# Mutating a minibinder against an SmtB-like repressor

The target is the transcriptional repressor SmtB-like protein from Lentibacillus.

Target sequence: MLIYWGEVMLETKPSRDEIIMLFKLLSSDARLSIMKLLQRQECCVCELTAALEMTQPAISQHLKKLREGGLIIEERRGQWIYYQMNQSSPLHQVLTVLLNEVPESERQIEKMETNAQC

Starting binder sequence: GMKEIKFKNEEQRLLFALLIIYAKIFFRRFGGLDEKELEKIMKEAIKRFEDKAKKKKGDKNKEDDREDLAADFAAAFLEYLEKKS

Here is the predicted structure of the unmutated complex.
Amino acid sequence: MLIYWGEVMLETKPSRDEIIMLFKLLSSDARLSIMKLLQRQECCVCELTAALEMTQPAISQHLKKLREGGLIIEERRGQWIYYQMNQSSPLHQVLTVLLNEVPESERQIEKMETNAQC
Amino acid sequence: GMKEIKFKNEEQRLLFALLIIYAKIFFRRFGGLDEKELEKIMKEAIKRFEDKAKKKKGDKNKEDDREDLAADFAAAFLEYLEKKS
């Protein structure tokens, strides 16, 4: 049975510290955009740099914060690293509900699909 | 309600949009929710952000300020929810 927390049906109840961490991680426009794109599809770092029009070191720093917070996981595929949402995170269901309220950026999706060099 | 809130830049606006979305999710739990109290909490979070922005210098402080504000709001909002339960 799912556990209620506010109006969100949860399989696990996130801790107070986990919720505070979630707010901190999503307070960055770049990290919010990354999570919205990963909600749509897994991405390599080059796709994210193209979509956000940021340098790879800047994107990698945001990805590190998201990974350390447990919101994403990475998989090395040859010379590339792919990222996806961590569906095992205790925050996954709360994060999904929050991201559903964030509109997709058609510009970012287009840039990712046309300019990425993975 | 919150119609005359002034933001200094688009980053403040995006942070408070996220906070409003989070508040909306938790409002549905409390049928009969005191919207006046929630407005007070949101205004207090904005005030804390503005006060911290006045004290900060340098570019790095900009992201730290948003994270600090987000943490302060989350903590205050969780405390509010605990009082309502």

All structures and binding outcomes here are computed predictions that only experiments could confirm.

## Leu15His + Arg29His + Ala70Ile

The starting binder, the first baseline, cannot be placed reliably on the target, so its contacts are unknown. What happens when histidines replace its Leu15 in helix 1 and Arg29 in a loop, while Ala70 in helix 3 grows to isoleucine?

The mutant ranks worse. Its placement is also uncertain, and no single mutation can be blamed.

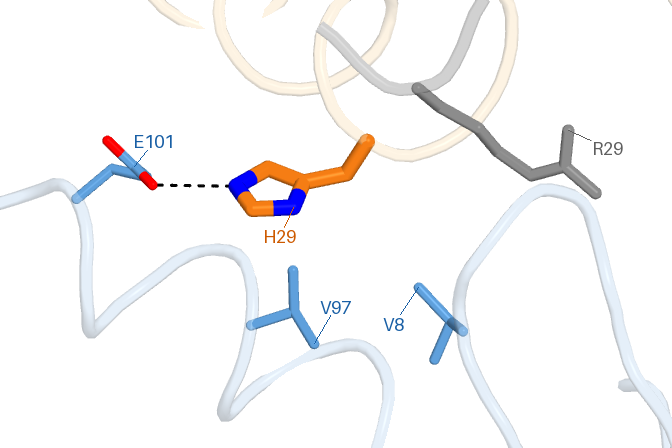
Arg29His near target Val8, Val97 and Glu101, with the old binder laid onto the new pose, the old side chain gray, the new one orange and target residues blue. The close-ups each come from a single predicted structure, whose polar contacts are dashed; the text goes by what most predictions agree on, which may be fewer bonds.

## Leu18Ala + Glu63Gln + Ala75Gly

Does the binder benefit from trimming Leu18 in helix 1 while neutralizing Glu63 and turning Ala75 into glycine in helix 3?

Predicted affinity decreases, and no dependable binding mode emerges. Glycine tends to destabilize helices, which may contribute, but its effect is not isolated.

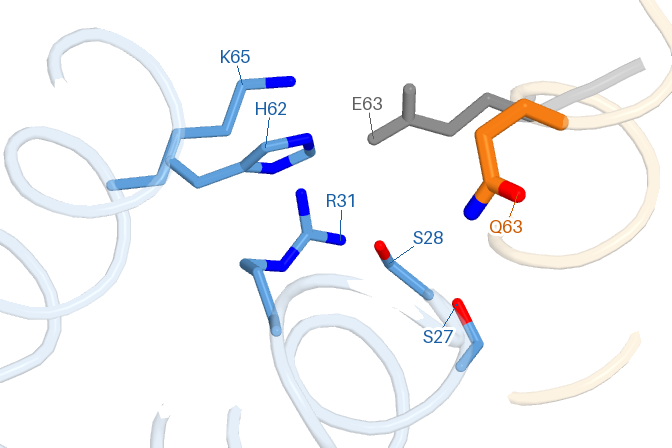
Glu63Gln with target Ser27, Ser28, Arg31, His62 and Lys65.

## Phe27Asp + Glu67Ser + Phe73Tyr

Binder Phe27 in helix 1 becomes an acid, while in helix 3 Glu67 loses its charge and Phe73 gains a hydroxyl. How does this compare with the baseline?

It is inferior by the score. Making hydrophobic positions more polar could disturb the fold, though there are no reliable contacts to explain the result.

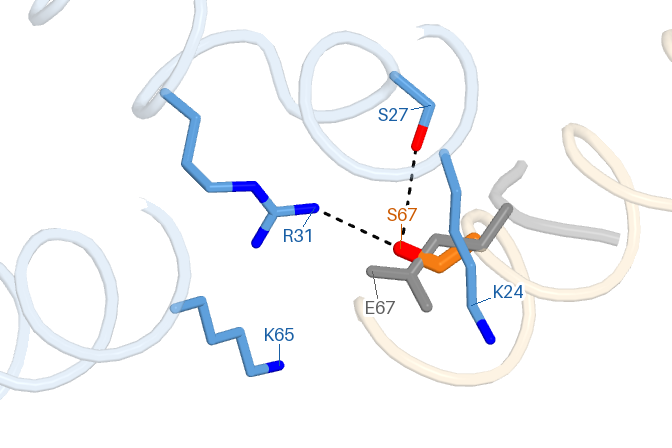
Glu67Ser with target Lys24, Ser27, Arg31 and Lys65.

## Glu67Arg

What if the only change is a reversal of charge at binder Glu67 in helix 3?

The reversal is expected to hurt. The pose stays unresolved, but one possibility is that this position faces positive target residues, which would attract glutamate and repel arginine.

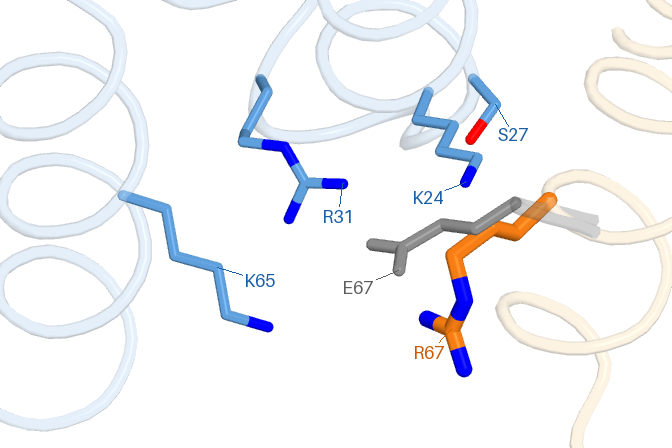
Glu67Arg beside target Lys24, Ser27, Arg31 and Lys65.

## Ala70Arg

Binder Ala70 in helix 3 has only a methyl side chain. How does a long, positively charged arginine fare there?

It is predicted to diminish binding, again without a trustworthy pose. The position may have little room, which would also fit the earlier mutant containing Ala70Ile.

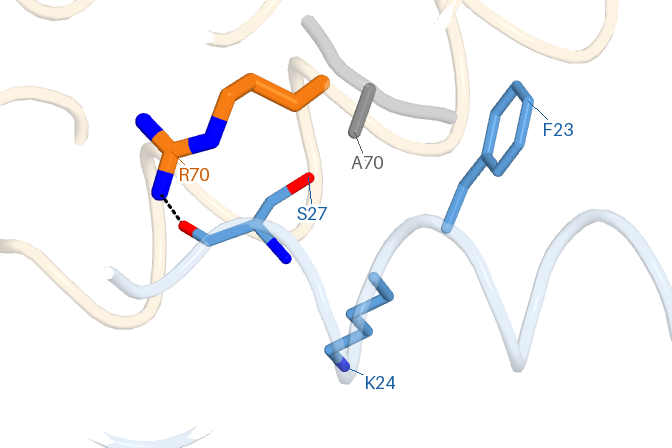
Ala70Arg with target Phe23, Lys24 and Ser27.

## Phe30Tyr + Ala70Val + Ala74Phe

This mutant adds a hydroxyl to the binder's loop residue Phe30 and hydrophobic bulk at Ala70 and Ala74 in helix 3. Which way does the prediction move?

The combination ranks worse, and its docking remains uncertain. Crowding along helix 3 is plausible, although the three effects cannot be separated here.

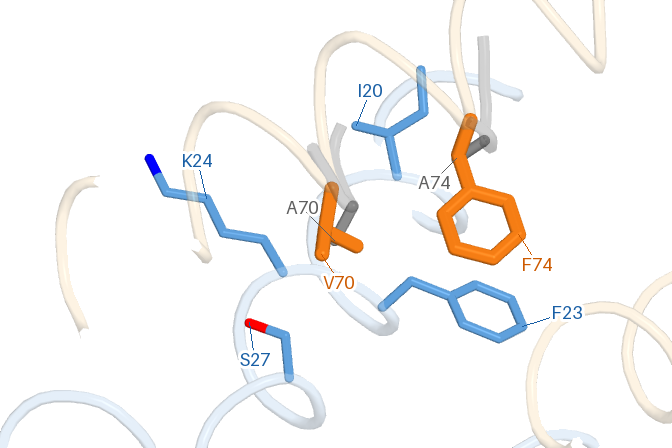
Ala70Val + Ala74Phe with target Ile20, Phe23, Lys24 and Ser27.

## Arg29Leu + Ala71Ile + Leu78Asp

Binder Arg29 in the loop becomes hydrophobic, while in helix 3 Ala71 grows and Leu78 becomes acidic. What is the net effect?

Predicted affinity decreases, with no settled pose to show why. A charge in place of leucine might be costly if that position is buried.

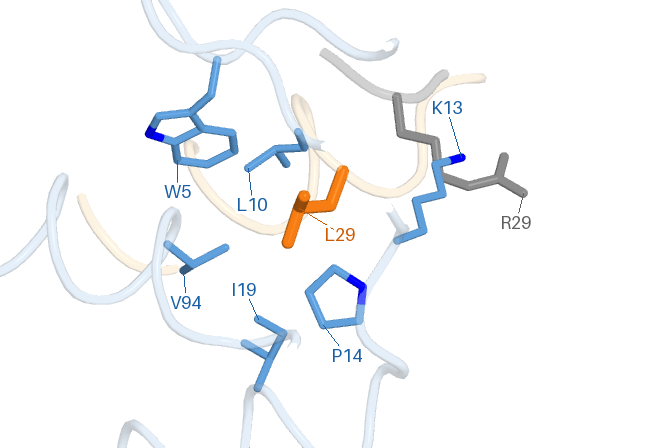
Arg29Leu, with the old binder laid onto the new pose, among target Trp5, Leu10, Lys13, Pro14, Ile19 and Val94.

## Ala74Phe

How does phenylalanine at binder position 74 in helix 3 perform without accompanying mutations?

Alone, it is inferior by the score. The model cannot place this mutant with confidence, so a ring too large for the site is only an inference.

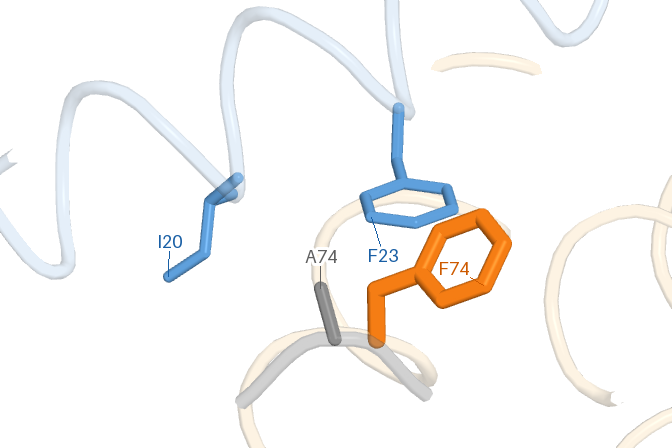
Ala74Phe beside target Ile20 and Phe23.

## Glu67Ala

Alanine suits helices and carries no charge. What does it do in place of binder Glu67?

The mutant ranks worse and still lacks a reliable pose. Serine, arginine and alanine have now all appeared here in inferior mutants, suggesting that the negative charge itself is useful.

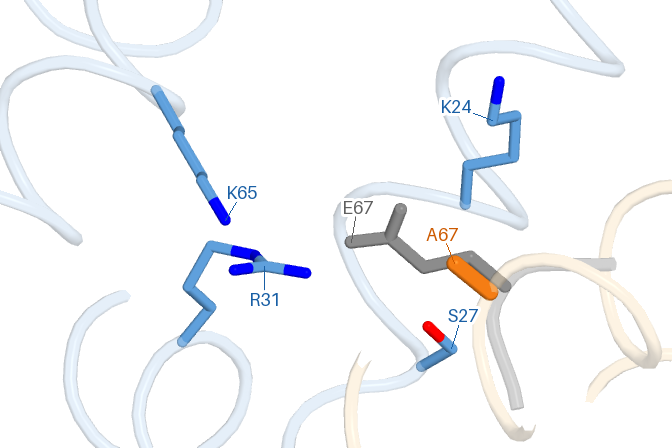
Glu67Ala near target Lys24, Ser27, Arg31 and Lys65.

## Ala74Leu

Leucine is smaller and more flexible than phenylalanine. How does it compare with the binder's original Ala74?

It too is expected to hurt. Contacts remain undefined, but the results for both larger residues point to a preference for a small side chain.

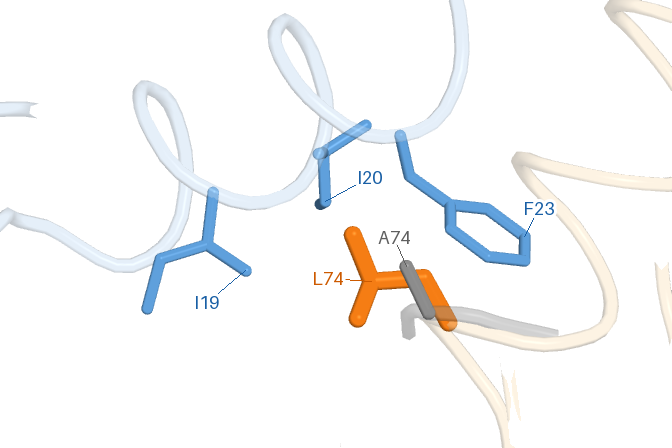
Ala74Leu with target Ile19, Ile20 and Phe23.

## Ile20Val

The baseline is still the starting design. What follows from shortening its Ile20, in helix 1, by one carbon?

The mutant ranks better and becomes the baseline, now with a pose clear enough to read. Binder Val20 makes no consistent contact with the target, so direct contacts do not explain the gain. It may alter how the binder's helices fit together.

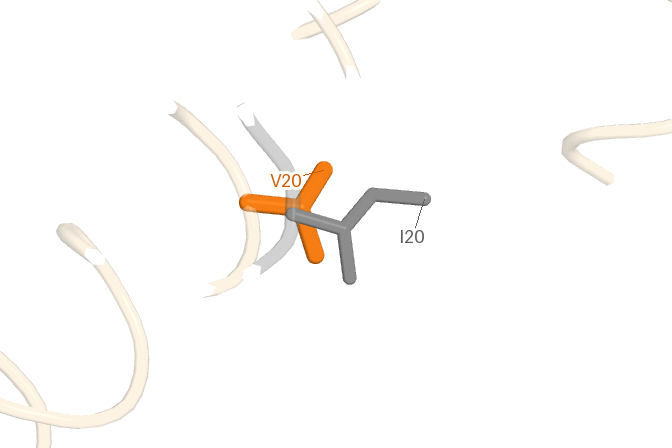
Ile20Val, with no target residue close enough to be drawn.

## Leu18Arg

In the new baseline, binder Leu18 in helix 1 rests against target Leu26. What happens when this hydrophobic residue becomes arginine?

Predicted affinity increases greatly, and Leu18Arg joins Ile20Val in the baseline. Arg18 lies against target Asp29, forms a salt bridge with it and hydrogen-bonds to the backbone of target Ser27.

Elsewhere, binder Tyr22 gains packing against target Leu26 and a hydrogen bond to its backbone, and binder Phe26 reaches target Leu98. Binder Leu14, Ile21 and Ile25 lose their respective contacts with target Ser27, Glu101 and Val97. Arginine's reach and charge probably anchor helix 1 in a more favorable position.

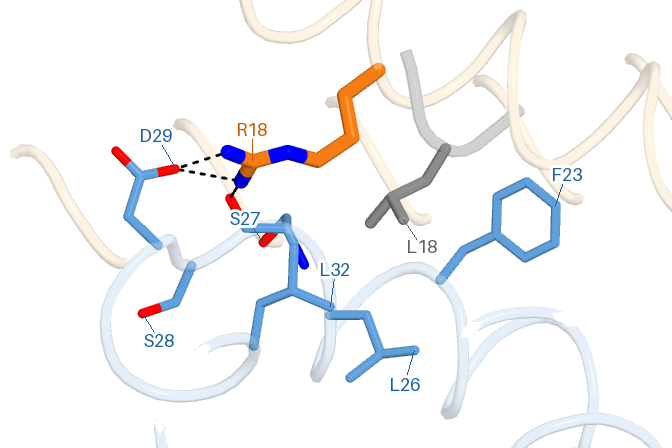
Leu18Arg with target Phe23, Leu26, Ser27, Ser28, Asp29 and Leu32.

## Glu63Lys + Leu78Glu + Glu79Tyr

In binder helix 3, Glu63 forms a salt bridge with target Arg31, Leu78 sits against target Arg16 and Ile19, and Glu79 pairs with that same Arg16. What comes of making the first positive, the second negative and the third aromatic?

The mutant ranks far worse and can no longer be docked reliably. Charge repulsion, lost hydrophobic packing and a lost salt bridge could each contribute.

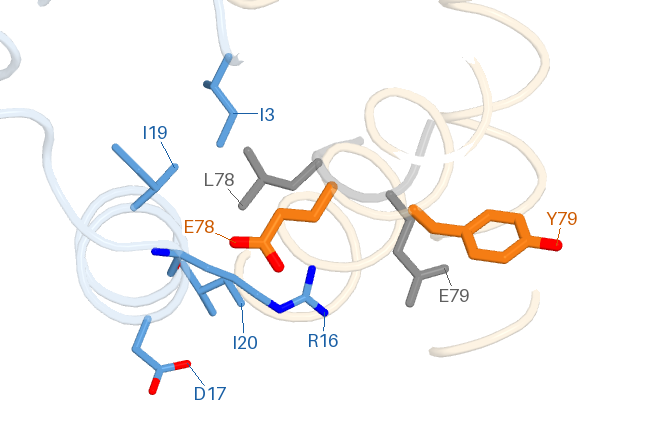
Leu78Glu + Glu79Tyr, with the mutant laid onto the earlier design's pose, near target Ile3, Arg16, Asp17, Ile19 and Ile20.

## Leu78Phe

Binder Leu78 touches target Arg16 and Ile19. How does a larger residue that is still hydrophobic do there?

It is predicted to diminish binding, so leucine stays. Phe78 keeps both contacts and adds target Trp5 and Ser15, while binder Arg66 gains packing against target Ser27 and binder Ala74 against target Ile19. These additions do not explain the decline, and they show that touching more of the target need not improve a design.

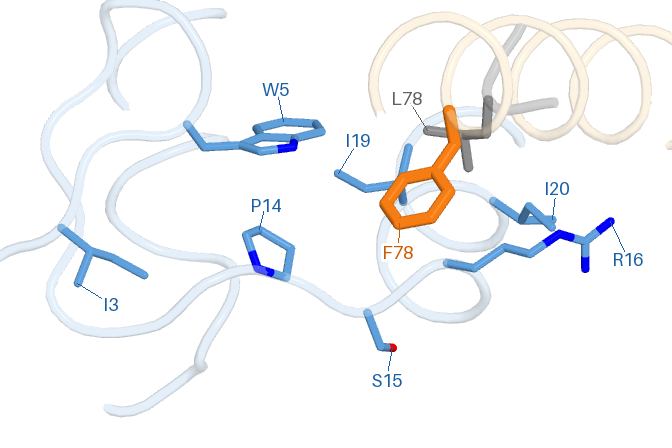
Leu78Phe among target Ile3, Trp5, Pro14, Ser15, Arg16, Ile19 and Ile20.

## Arg29Lys

The binder's loop residue Arg29 only grazes target Tyr4 and Gly6. Does exchanging it for lysine matter?

Predicted affinity is essentially unchanged, and the baseline keeps arginine. Lys29 just brushes target Gly6. Preserving the charge at such a marginal contact probably leaves little to gain or lose.

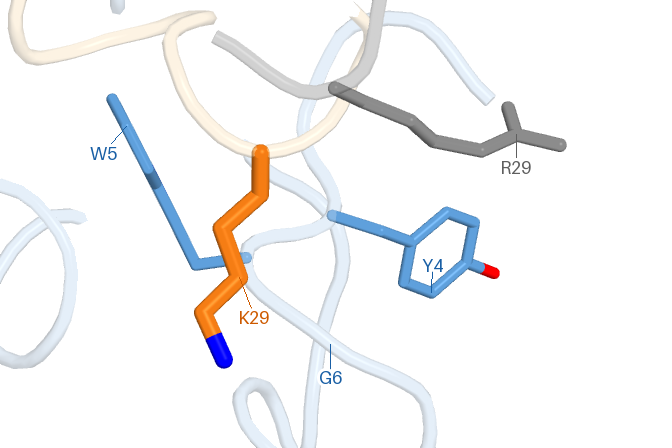
Arg29Lys beside target Tyr4, Trp5 and Gly6.

## Phe30Ile + Glu63Asp + Phe77Met

Binder Phe30 in the loop and Phe77 in helix 3 have no lasting target contacts, whereas binder Glu63 pairs with target Arg31. What if the rings become isoleucine and methionine and the acid is shortened?

The mutant is superior by the score, and all three mutations enter the baseline. Met77 now meets target Phe23, while neither Ile30 nor Asp63 holds a stable target contact, so the salt bridge from position 63 is gone. Binder Phe26 trades target Leu98 for target Ile19.

Flexible methionine may fit against the target's ring where a rigid phenylalanine cannot, but no mutant isolates that change.

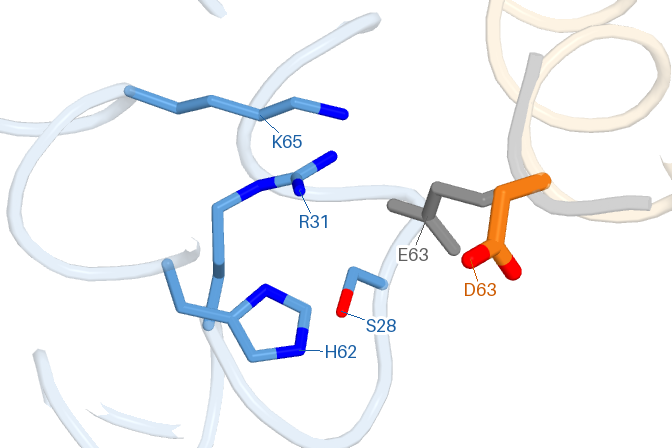
Glu63Asp with target Ser28, Arg31, His62 and Lys65.

## Tyr22Leu

Binder Tyr22 in helix 1 nestles among target Phe23, Leu26 and Leu98 and hydrogen-bonds to the Leu26 backbone. How does leucine compare?

Predicted affinity decreases sharply, and tyrosine stays. Leu22 still touches target Phe23 and Leu98 but loses both interactions with Leu26. Binder Leu19 also lets go of target Phe23, and binder Arg29 moves from target Tyr4 to Val97. New packing of binder Arg18 on target Asp29 and binder Ile30 on target Gly6 does not compensate. The site appears to favor a ring for packing combined with a hydroxyl for hydrogen bonding.

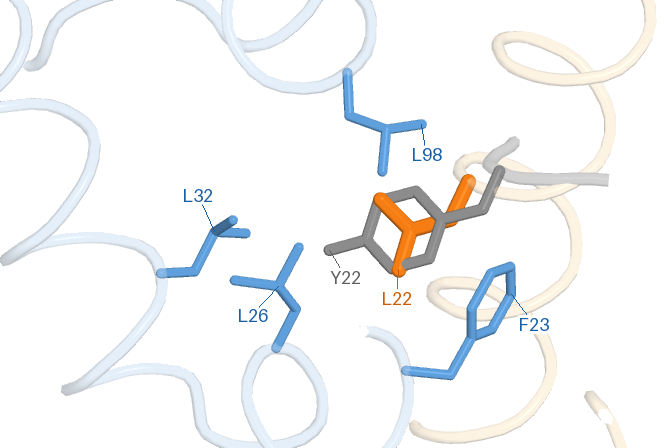
Tyr22Leu with target Phe23, Leu26, Leu32 and Leu98.

## Arg18Asn + Tyr22Met + Arg28Phe

In binder helix 1, Arg18 engages target Ser27, Asp29 and Leu32, Tyr22 holds target Phe23, Leu26 and Leu98, and Arg28 has no regular target partner. What results when they become asparagine, methionine and phenylalanine?

The mutant ranks far worse and is not kept. Asn18 hydrogen-bonds to target Asp29 but loses the salt bridge and arginine's other contacts. Met22 touches target Phe23 and Leu26 without the backbone hydrogen bond, and Phe28 finds no steady partner.

Binder Phe26 switches from target Ile19 to Leu98, binder Ile30 reaches target Trp5, and binder Leu19 and Arg29 release target Phe23 and Tyr4, respectively. Weaker polar anchoring at positions 18 and 22 is a likely cause, though each mutation's share is unknown.

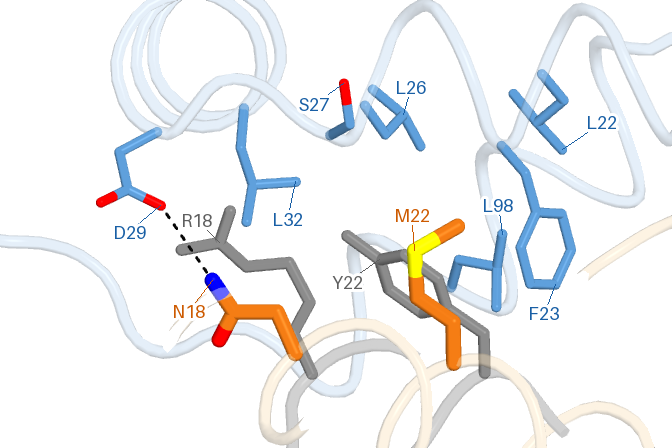
Arg18Asn + Tyr22Met with target Leu22, Phe23, Leu26, Ser27, Asp29, Leu32 and Leu98.

## Leu18Arg + Ile20Val + Phe30Ile + Glu63Asp + Phe77Met

The best design overall carries these five mutations. It ranks far better than the starting binder, and its interface is predicted with confidence.

Final binder sequence: GMKEIKFKNEEQRLLFARLVIYAKIFFRRIGGLDEKELEKIMKEAIKRFEDKAKKKKGDKNKDDDREDLAADFAAAMLEYLEKKS

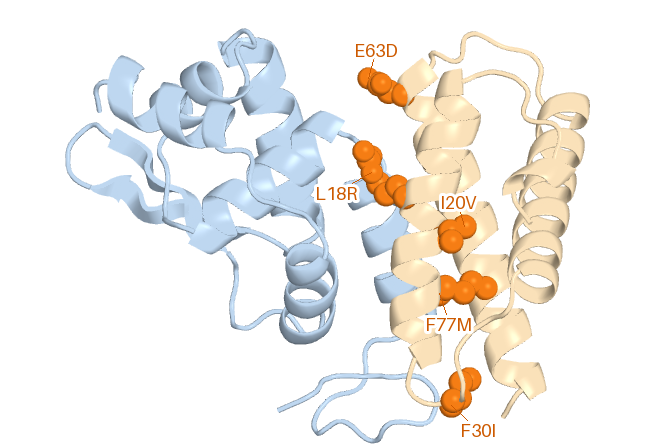
The whole final complex, with the target pale blue, the binder pale orange and the side chains that differ from the start as orange spheres.

## What this target wants from a binder

The predictions favor hydrophobic cover around target Phe23, supplied by binder Leu19, Tyr22 and Phe26 in helix 1 and Phe73, Ala74 and Met77 in helix 3. Binder Ile25 extends the packing to target Val97, Leu98 and Glu101, and binder Leu78 to target Arg16 and Ile19.

The clearest preferences are for arginine at binder position 18, reaching target Asp29 and the Ser27 backbone, and tyrosine at position 22, bonding to the backbone of target Leu26. Complementary charges complete the modelled interface: binder Arg66 pairs with target Asp29, binder Glu67 with target Arg31 and Lys65, and binder Glu79 with target Arg16. Valine at binder position 20 is also favored, apparently indirectly.

The predictions argue against enlarging binder Ala70 or Ala74, putting phenylalanine at 78, removing the acid at 67, or replacing Tyr22 with a side chain that lacks its ring and hydroxyl. There appears to be more freedom at position 29, which accepts lysine, and at position 63, whose salt bridge is absent from the best-ranked design.